# Nanobody replacements against a Bacillus WYL domain-containing protein

The surface in question spans the end of a helix, several strands with their connecting loops, and a stretch near the C-terminus, and it mixes charged, polar and hydrophobic side chains. It belongs to a WYL domain-containing protein from an unclassified Bacillus, and the sequence may be just one domain of that protein.

Target: MNSTLLRSLKEDSLLEIIYLSEKGQVSQRRIQVLDLTEEYVRAYCFLRKTNRTFKISNILSCRISSQRYKYSG

Starting nanobody: QVQLQESGGGLVQPGGSLRLSCTASESDSIFYTRGWYRQISGKERELVARIFRSGGYIDYSDSVKGRFTITRDNTKNTVYLQMNSLKRGDTAVYYCNARAIRGGERILIWGQGTQVTVSS

The predicted pose of the binder on its target:
Amino acid sequence: MNSTLLRSLKEDSLLEIIYLSEKGQVSQRRIQVLDLTEEYVRAYCFLRKTNRTFKISNILSCRISSQRYKYSG
Amino acid sequence: QVQLQESGGGLVQPGGSLRLSCTASESDSIFYTRGWYRQISGKERELVARIFRSGGYIDYSDSVKGRFTITRDNTKNTVYLQMNSLKRGDTAVYYCNARAIRGGERILIWGQGTQVTVSS
């Protein structure tokens, strides 16, 4: 799990995660990892269109997405 | 429009040192990654050093580990590359870059580049 998160950060790769919320809801999220600590992922969540903090222990699965979003600038 | 300006390149003898600077036109707080890449003549642009927003991870290419140091000064919106023990193989155009997300879009910005030449 942590190695996939770190690779995503280093490679600027999008992740698809299955996440368990504090309310017990399971959802799929597409995210861009922005920063990583031992317990949390700070990421942009494309579903919510905002930055979110995800508890690593609540990430049920993750994989590198092959999809790319456009860069602007 | 966010812009990056490099400075500090030049001609130096093998074993010498240079310090590159990269200043952003907007607050450093919007960037999640700042970095330095280089393009050696006839090759593709390659990573030299990259620093992440929280400062927990710094990524150096193997060819520069122990010789180059990336640092950032958030008060000046500037990232530095201290290059020590320079070798002829370090001759390249050095580009800084930055990555952010704004309005749901990933933004990748490059500087215009600064030439570093290591020659005796």

Numbering is sequential along each chain, with no antibody scheme applied. All structures and outcomes here come from a prediction model, not from experiments. Each mutant is built on and compared with the current lead, initially the starting nanobody, which the model cannot place reliably on the target.

## F52E/S54Y/Y57R

By the model, this CDR2 mutant is less likely to bind than the start. Two aromatics become charged and a serine becomes bulky, but neither version docks convincingly, so contacts cannot explain the decline.

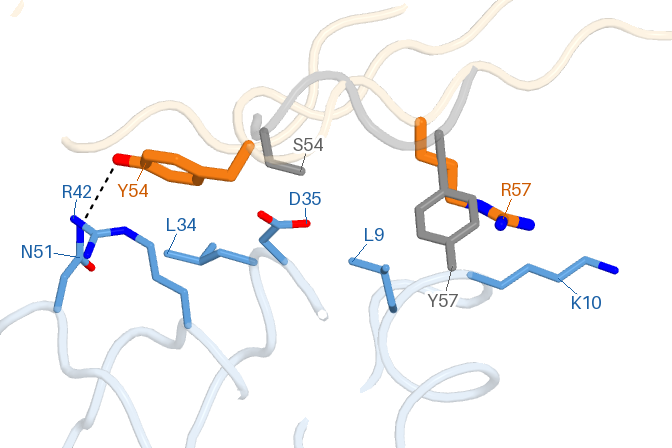
S54Y and Y57R near target L9, K10, L34 and D35, with the old binder laid onto the new pose, old side chains gray, new ones orange and target residues blue. Dashes in these pictures mark polar contacts in a single prediction; some don't hold up in repeat predictions, and the text doesn't count them.

## G104F/R106Y/L108R

Predicted binding becomes less likely with these CDR3 replacements. They add aromatic bulk and move a positive charge along the loop, yet the binder's position remains uncertain.

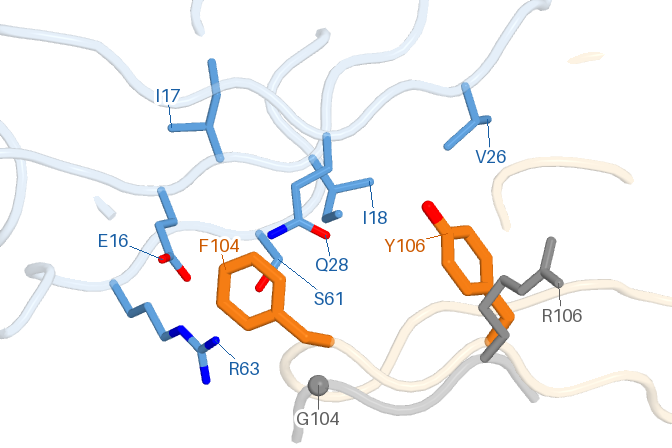
R106Y and G104F near target E16, I18, V26 and R63, with the old binder laid onto the new pose.

## Y32R/Y57K/R99K

The model rates this mutant less likely to bind. Tyrosines in CDR1 and CDR2 become basic, and a CDR3 arginine becomes lysine. The added charge brings no dependable interface to interpret.

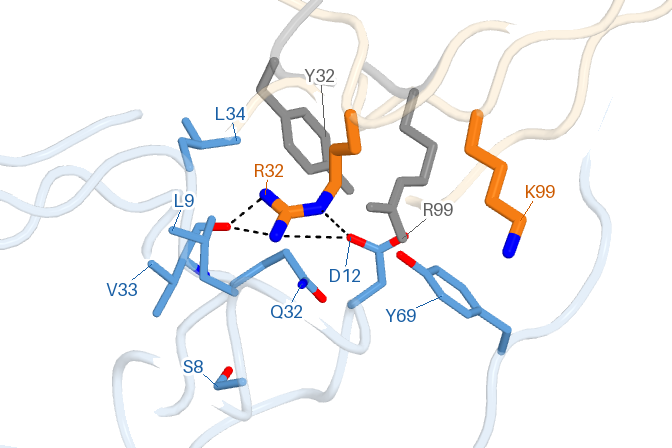
Y32R and R99K with target D12, Q32, L34 and Y69.

## S54R

The modelled chance of binding is about the same. The new CDR2 arginine reaches target D35, but no salt bridge appears despite the opposite charges. The start remains the current lead.

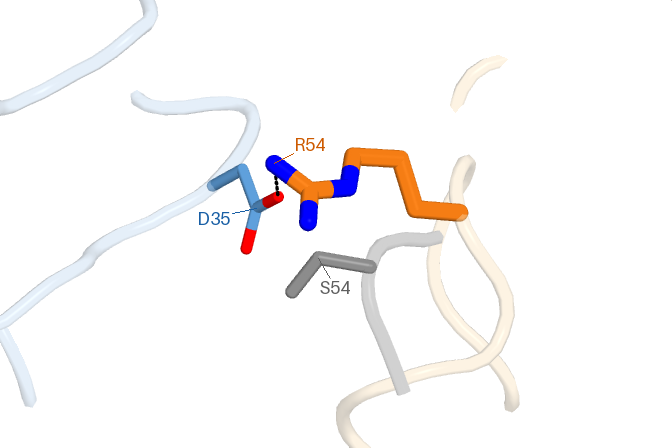
S54R beside target D35.

## G104L/E105N/R106A

This mutant comes out less likely to bind in the prediction. It strips neighboring charges from CDR3 and replaces a flexible glycine. Its placement is still unresolved, so the cause is unclear.

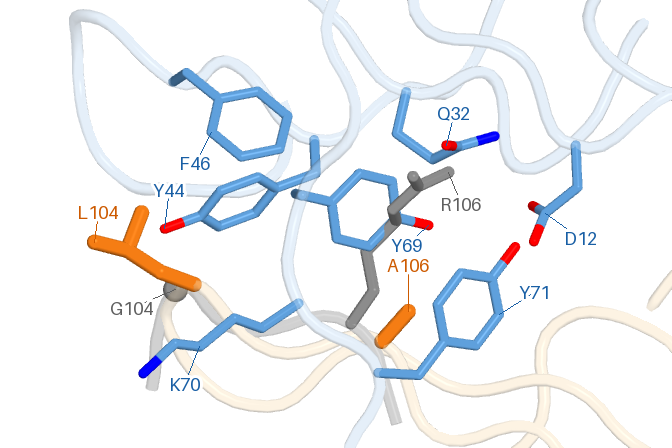
R106A and G104L with target D12, Y44, F46 and Y69.

## Y32I/Y57I

The model sees essentially no change in the likelihood of binding. Branched hydrocarbon side chains in place of these CDR1 and CDR2 tyrosines do not settle the binder, and neither is kept.

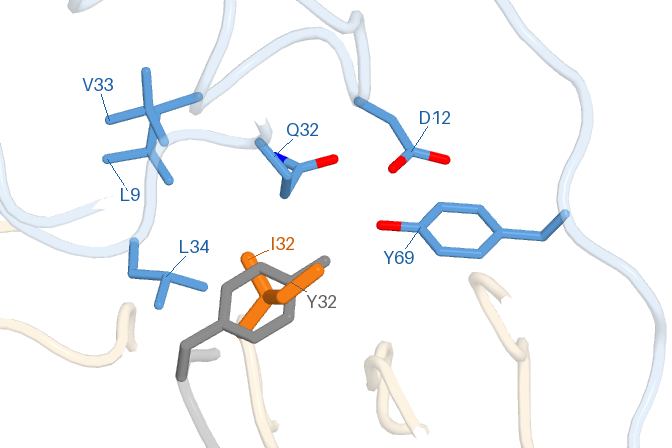
Y32I with target D12, Q32 and L34.

## Y32V/F52N/S54G

This mutant is far more likely to bind, by the model, and becomes the current lead. A defined interface emerges: V32 in CDR1 rests against target Q32 and L34, while in CDR2, N52 meets target L9 and G54 skims L34 and D35.

All three side chains shrink, which may let the loops approach the target's strands and helix. No single replacement can be credited.

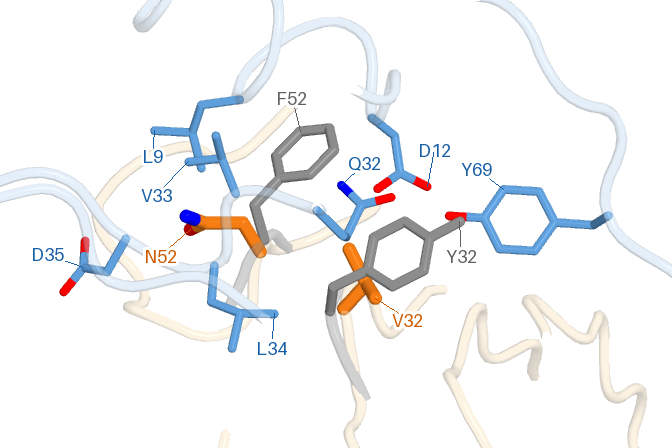
Y32V and F52N with target L9, Q32, L34 and D35, the old binder laid onto the new pose.

## R53F/R106I

The prediction falls, with binding less likely than for the current lead. Binder position 53 touches target L34 as either residue, but CDR3 changes more.

R106 hydrogen-bonds to target Q32 and Y69 and to the backbones of D12, Q67 and K70. Isoleucine keeps only nonpolar contact with L14 and F46. Binder R99 also trades its salt bridge to target D12 for hydrogen bonds. Losing this polar network is the likelier cause.

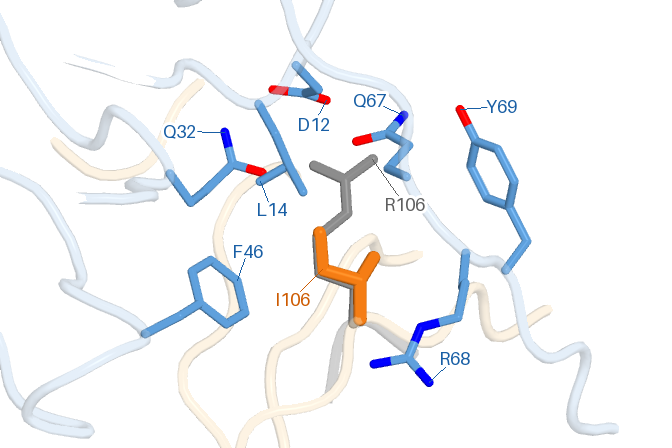
R106I with target D12, L14, Q32, F46 and Q67.

## F31Y

Binding is more likely in the model, and Y31 joins the current lead. The contacts offer little explanation: the CDR1 phenylalanine only grazes target L34, and the tyrosine has no lasting contact. Elsewhere, binder Y57 gains contact with target L9, and binder R106 loses its hydrogen bond to Y69. The hydroxyl may act indirectly, through loop shape.

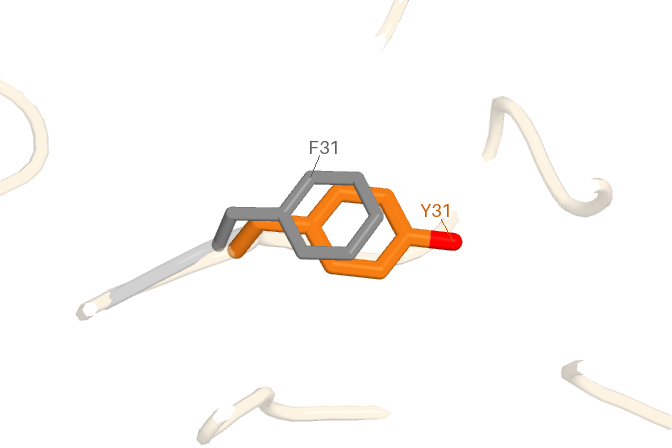
F31Y, with no target residue close enough to be drawn.

## V32G/I107F/L108N

The model finds this mutant much less likely to bind. Glycine gives up the valine's contact with target Q32 and L34, the pose shifts, and binder I30 loses target L34 and Y44. In CDR3, F107 still meets target S72, but N108 drops the backbone pairing with K70. The binder seems to loosen at both sites.

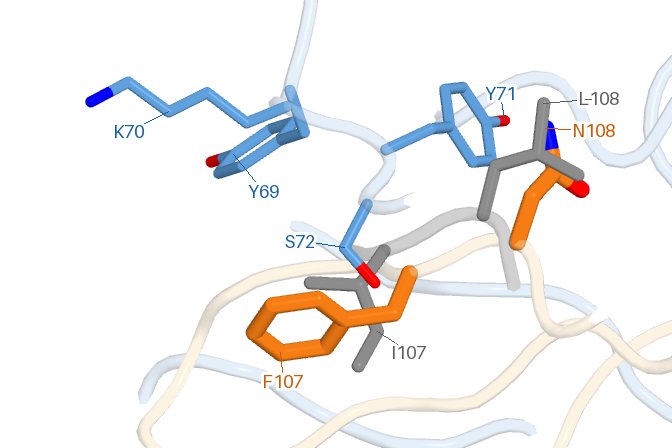
L108N and I107F along target Y69, K70, Y71 and S72.

## R53N/G104N

This pair is predicted to be more likely to bind, and both are carried forward. In CDR2, N53 keeps contact with target L34 and adds a hydrogen bond to R42, where the old arginine may have faced charge repulsion.

In CDR3, G104 only brushed target Y44 and F46. N104 hydrogen-bonds to Y44 and the F46 backbone, and lies against F46 and K49. Short amides appear to suit both spots, though their contributions cannot be separated.

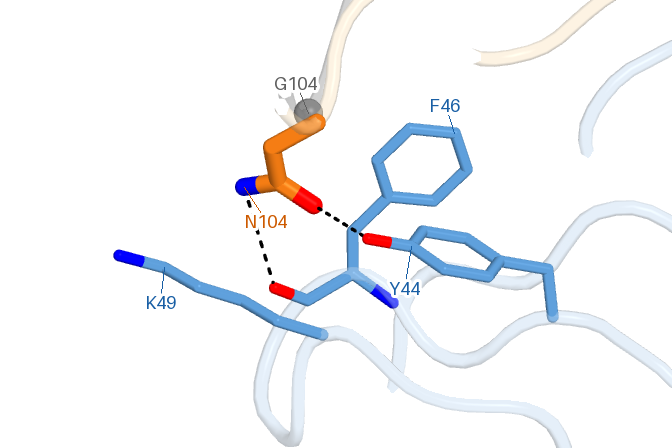
G104N with target Y44, F46 and K49.

## N53Y/I58T/L108N

By the model, binding becomes less likely. Y53 retains target L34 but loses the hydrogen bond to R42, and binder position 58 stays off the interface. N108 again loses the backbone pairing with target K70, and binder N104 lets go of Y44. New contacts with target Y71 and G73 apparently do not compensate.

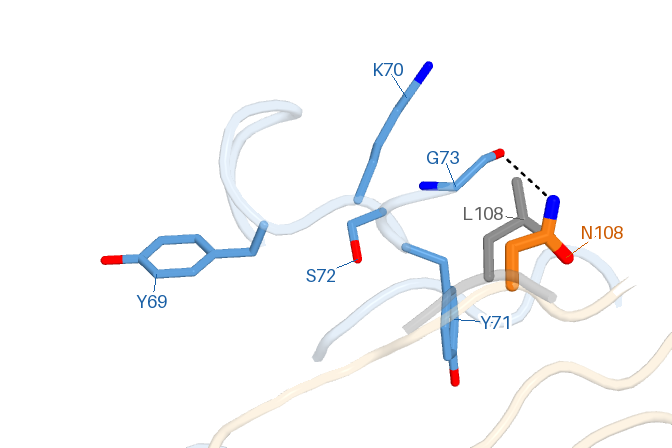
L108N along target K70, Y71, S72 and G73.

## T33S/R106Y/I107Y

Here the computed outcome is a mutant less likely to bind. S33 in CDR1 keeps the threonine's hydrogen bond to target D12, and Y107 leans on target K70. Y106 reproduces much of the arginine's role, bonding to target Q32 and the D12 backbone, but loses contact with F46 and the bonds to Y69 and the Q67 backbone. That incomplete substitution is a plausible cause.

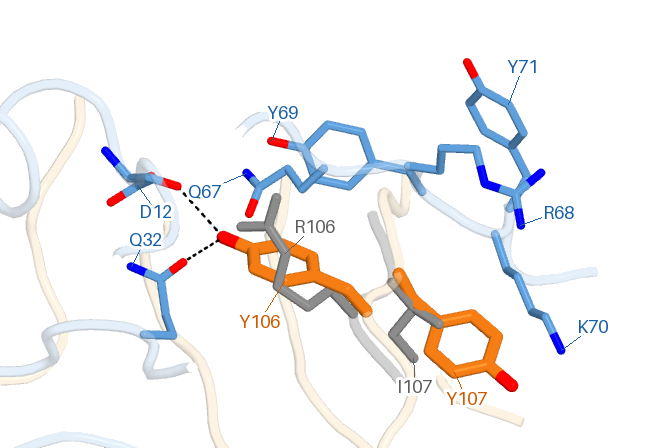
R106Y and I107Y with target D12, Q32, Q67, Y69 and K70.

## T33S/G56S

The model judges this mutant more likely to bind, making it the current lead. S33 holds its hydrogen bond to target D12 with less bulk. In CDR2, S56 offers a hydroxyl to target D35, where glycine had no regular contact. Binder I107 and W110 also gain contact with target S72 and Y71, respectively.

The D35 bond is an appealing explanation, although G56S is not tested alone. The result also suggests that T33S is not the main problem in the previous mutant.

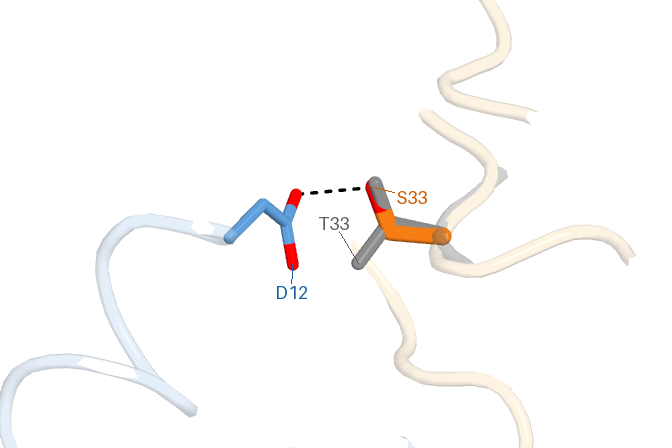
T33S beside target D12.

## G54H/R99V/L108M

Predicted binding is far less likely. V99 in CDR3 keeps contact with target Y69 but cannot form the arginine's salt bridge with D12. H54 presses against target D35, and binder N104 loses its bonds to target Y44 and F46. Since M108 preserves the leucine's contacts, the lost charge pair or added CDR2 bulk is more suspect.

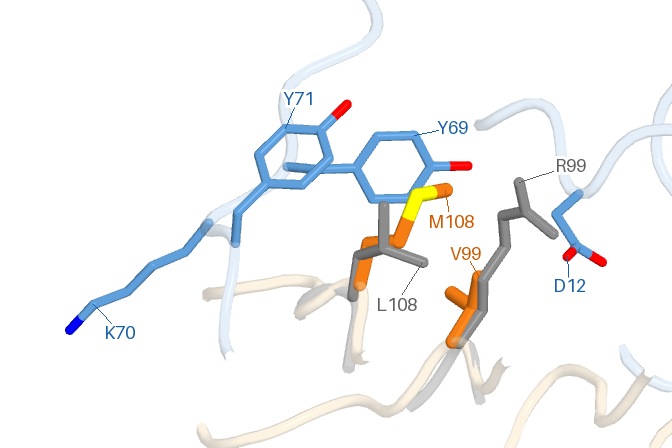
L108M and R99V with target D12, Y69, K70 and Y71.

## I101M/R106F/I107F

This CDR3 mutant is also much less likely to bind, according to the model. M101 covers target Q32, Y44 and F46 as isoleucine does, and F107 contacts K70 instead of S72. F106 fills the arginine's space but cannot make its side-chain hydrogen bonds, and binder N104 loses its bonds too. Hydrophobic coverage alone seems insufficient here.

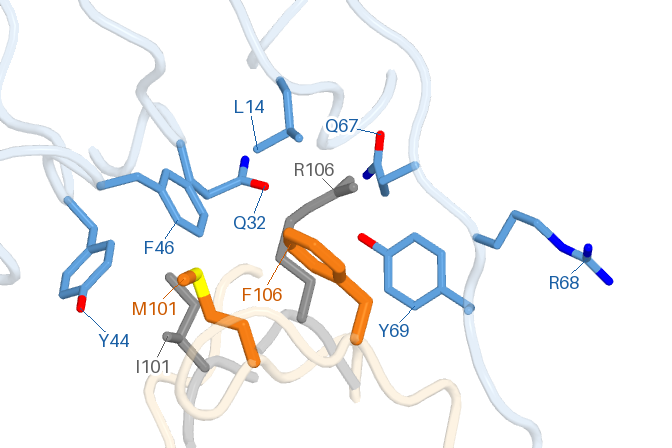
R106F and I101M with target L14, Q32, Y44, F46 and Q67.

## I107Y

The predicted likelihood of binding is roughly unchanged, so the current lead keeps isoleucine. Tyrosine touches target K70 as well as S72, and binder R106 regains its bond to Y69, without evident benefit. This tolerance points further toward R106Y as the liability in T33S/R106Y/I107Y.

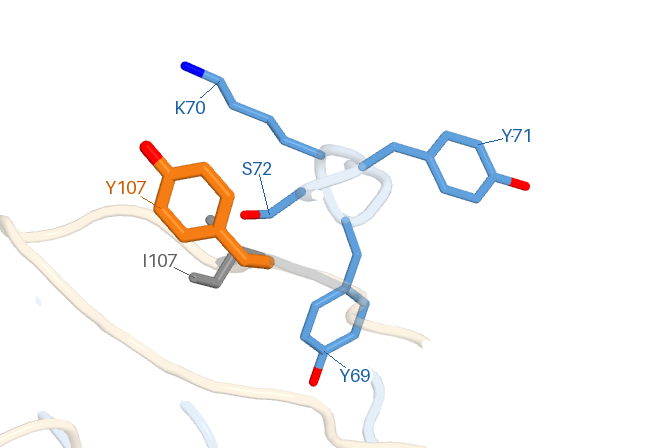
I107Y along target Y69, K70, Y71 and S72.

## A100L/R106H

The model makes this mutant far less likely to bind. L100 loses the alanine's faint contact with target Y69. H106 still bonds to target Q32 and the D12 backbone, but no longer engages F46, Q67, Y69 or K70, and binder N104 again loses its bonds to Y44 and F46. Histidine is probably too short to span this site, though the leucine may also disturb CDR3.

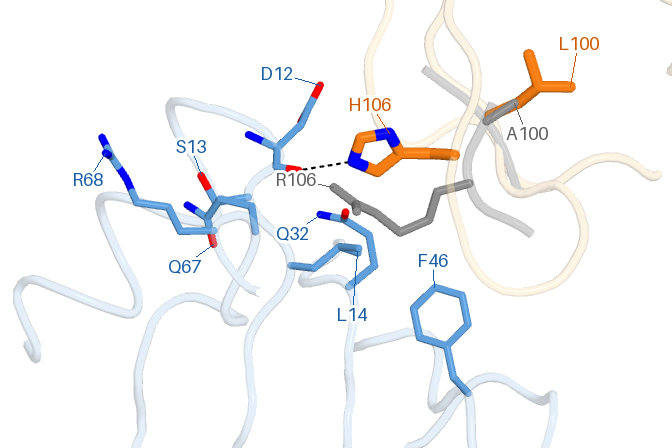
R106H and A100L with target D12, L14, Q32, F46 and Q67.

## The resulting design

The best design overall carries F31Y/Y32V/T33S/F52N/R53N/S54G/G56S/G104N. The model places it confidently and considers it far more likely to bind than the start.

Final nanobody: QVQLQESGGGLVQPGGSLRLSCTASESDSIYVSRGWYRQISGKERELVARINNGGSYIDYSDSVKGRFTITRDNTKNTVYLQMNSLKRGDTAVYYCNARAIRGNERILIWGQGTQVTVSS

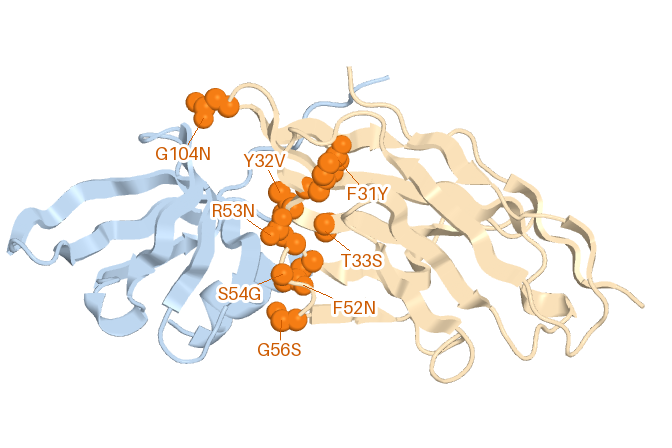
The whole final complex, with the target pale blue, the binder pale orange and side chains that differ from the start as orange spheres.

## What this target wants from a binder

The predictions favor surrounding target D12 with polar partners: salt bridges from binder R50 and R99, and a hydrogen bond from S33. Binder R106 links the D12 backbone to target Q32 and the C-terminal stretch. Every mutant replacing it fares worse, though each carries other replacements too.

Across the target's strands, the model favors compact side chains. Binder I30, V32 and I101 cover the patch formed by Q32, L34, Y44 and F46. Around it, binder N52, N53, S56 and N104 hydrogen-bond to the target's L34 backbone, R42, D35 and Y44, respectively, with glycine at binder position 54. Binder Y57 covers target L9 and K10, while Y31 seems to help indirectly.

Along the target's C-terminal stretch, the favored design uses L108 to pair with the backbone of K70 and S72 and to rest against Y69 and Y71, supported by a salt bridge from binder E105 to K70. Binder position 107 accepts isoleucine or tyrosine.

The predictions argue against giving up binder R99 or R106, reducing V32 to glycine, placing asparagine at 108, or trading the hydrogen-bonding side chain at 53 for an aromatic ring. These cautions come from combined replacements, so each remains an inference.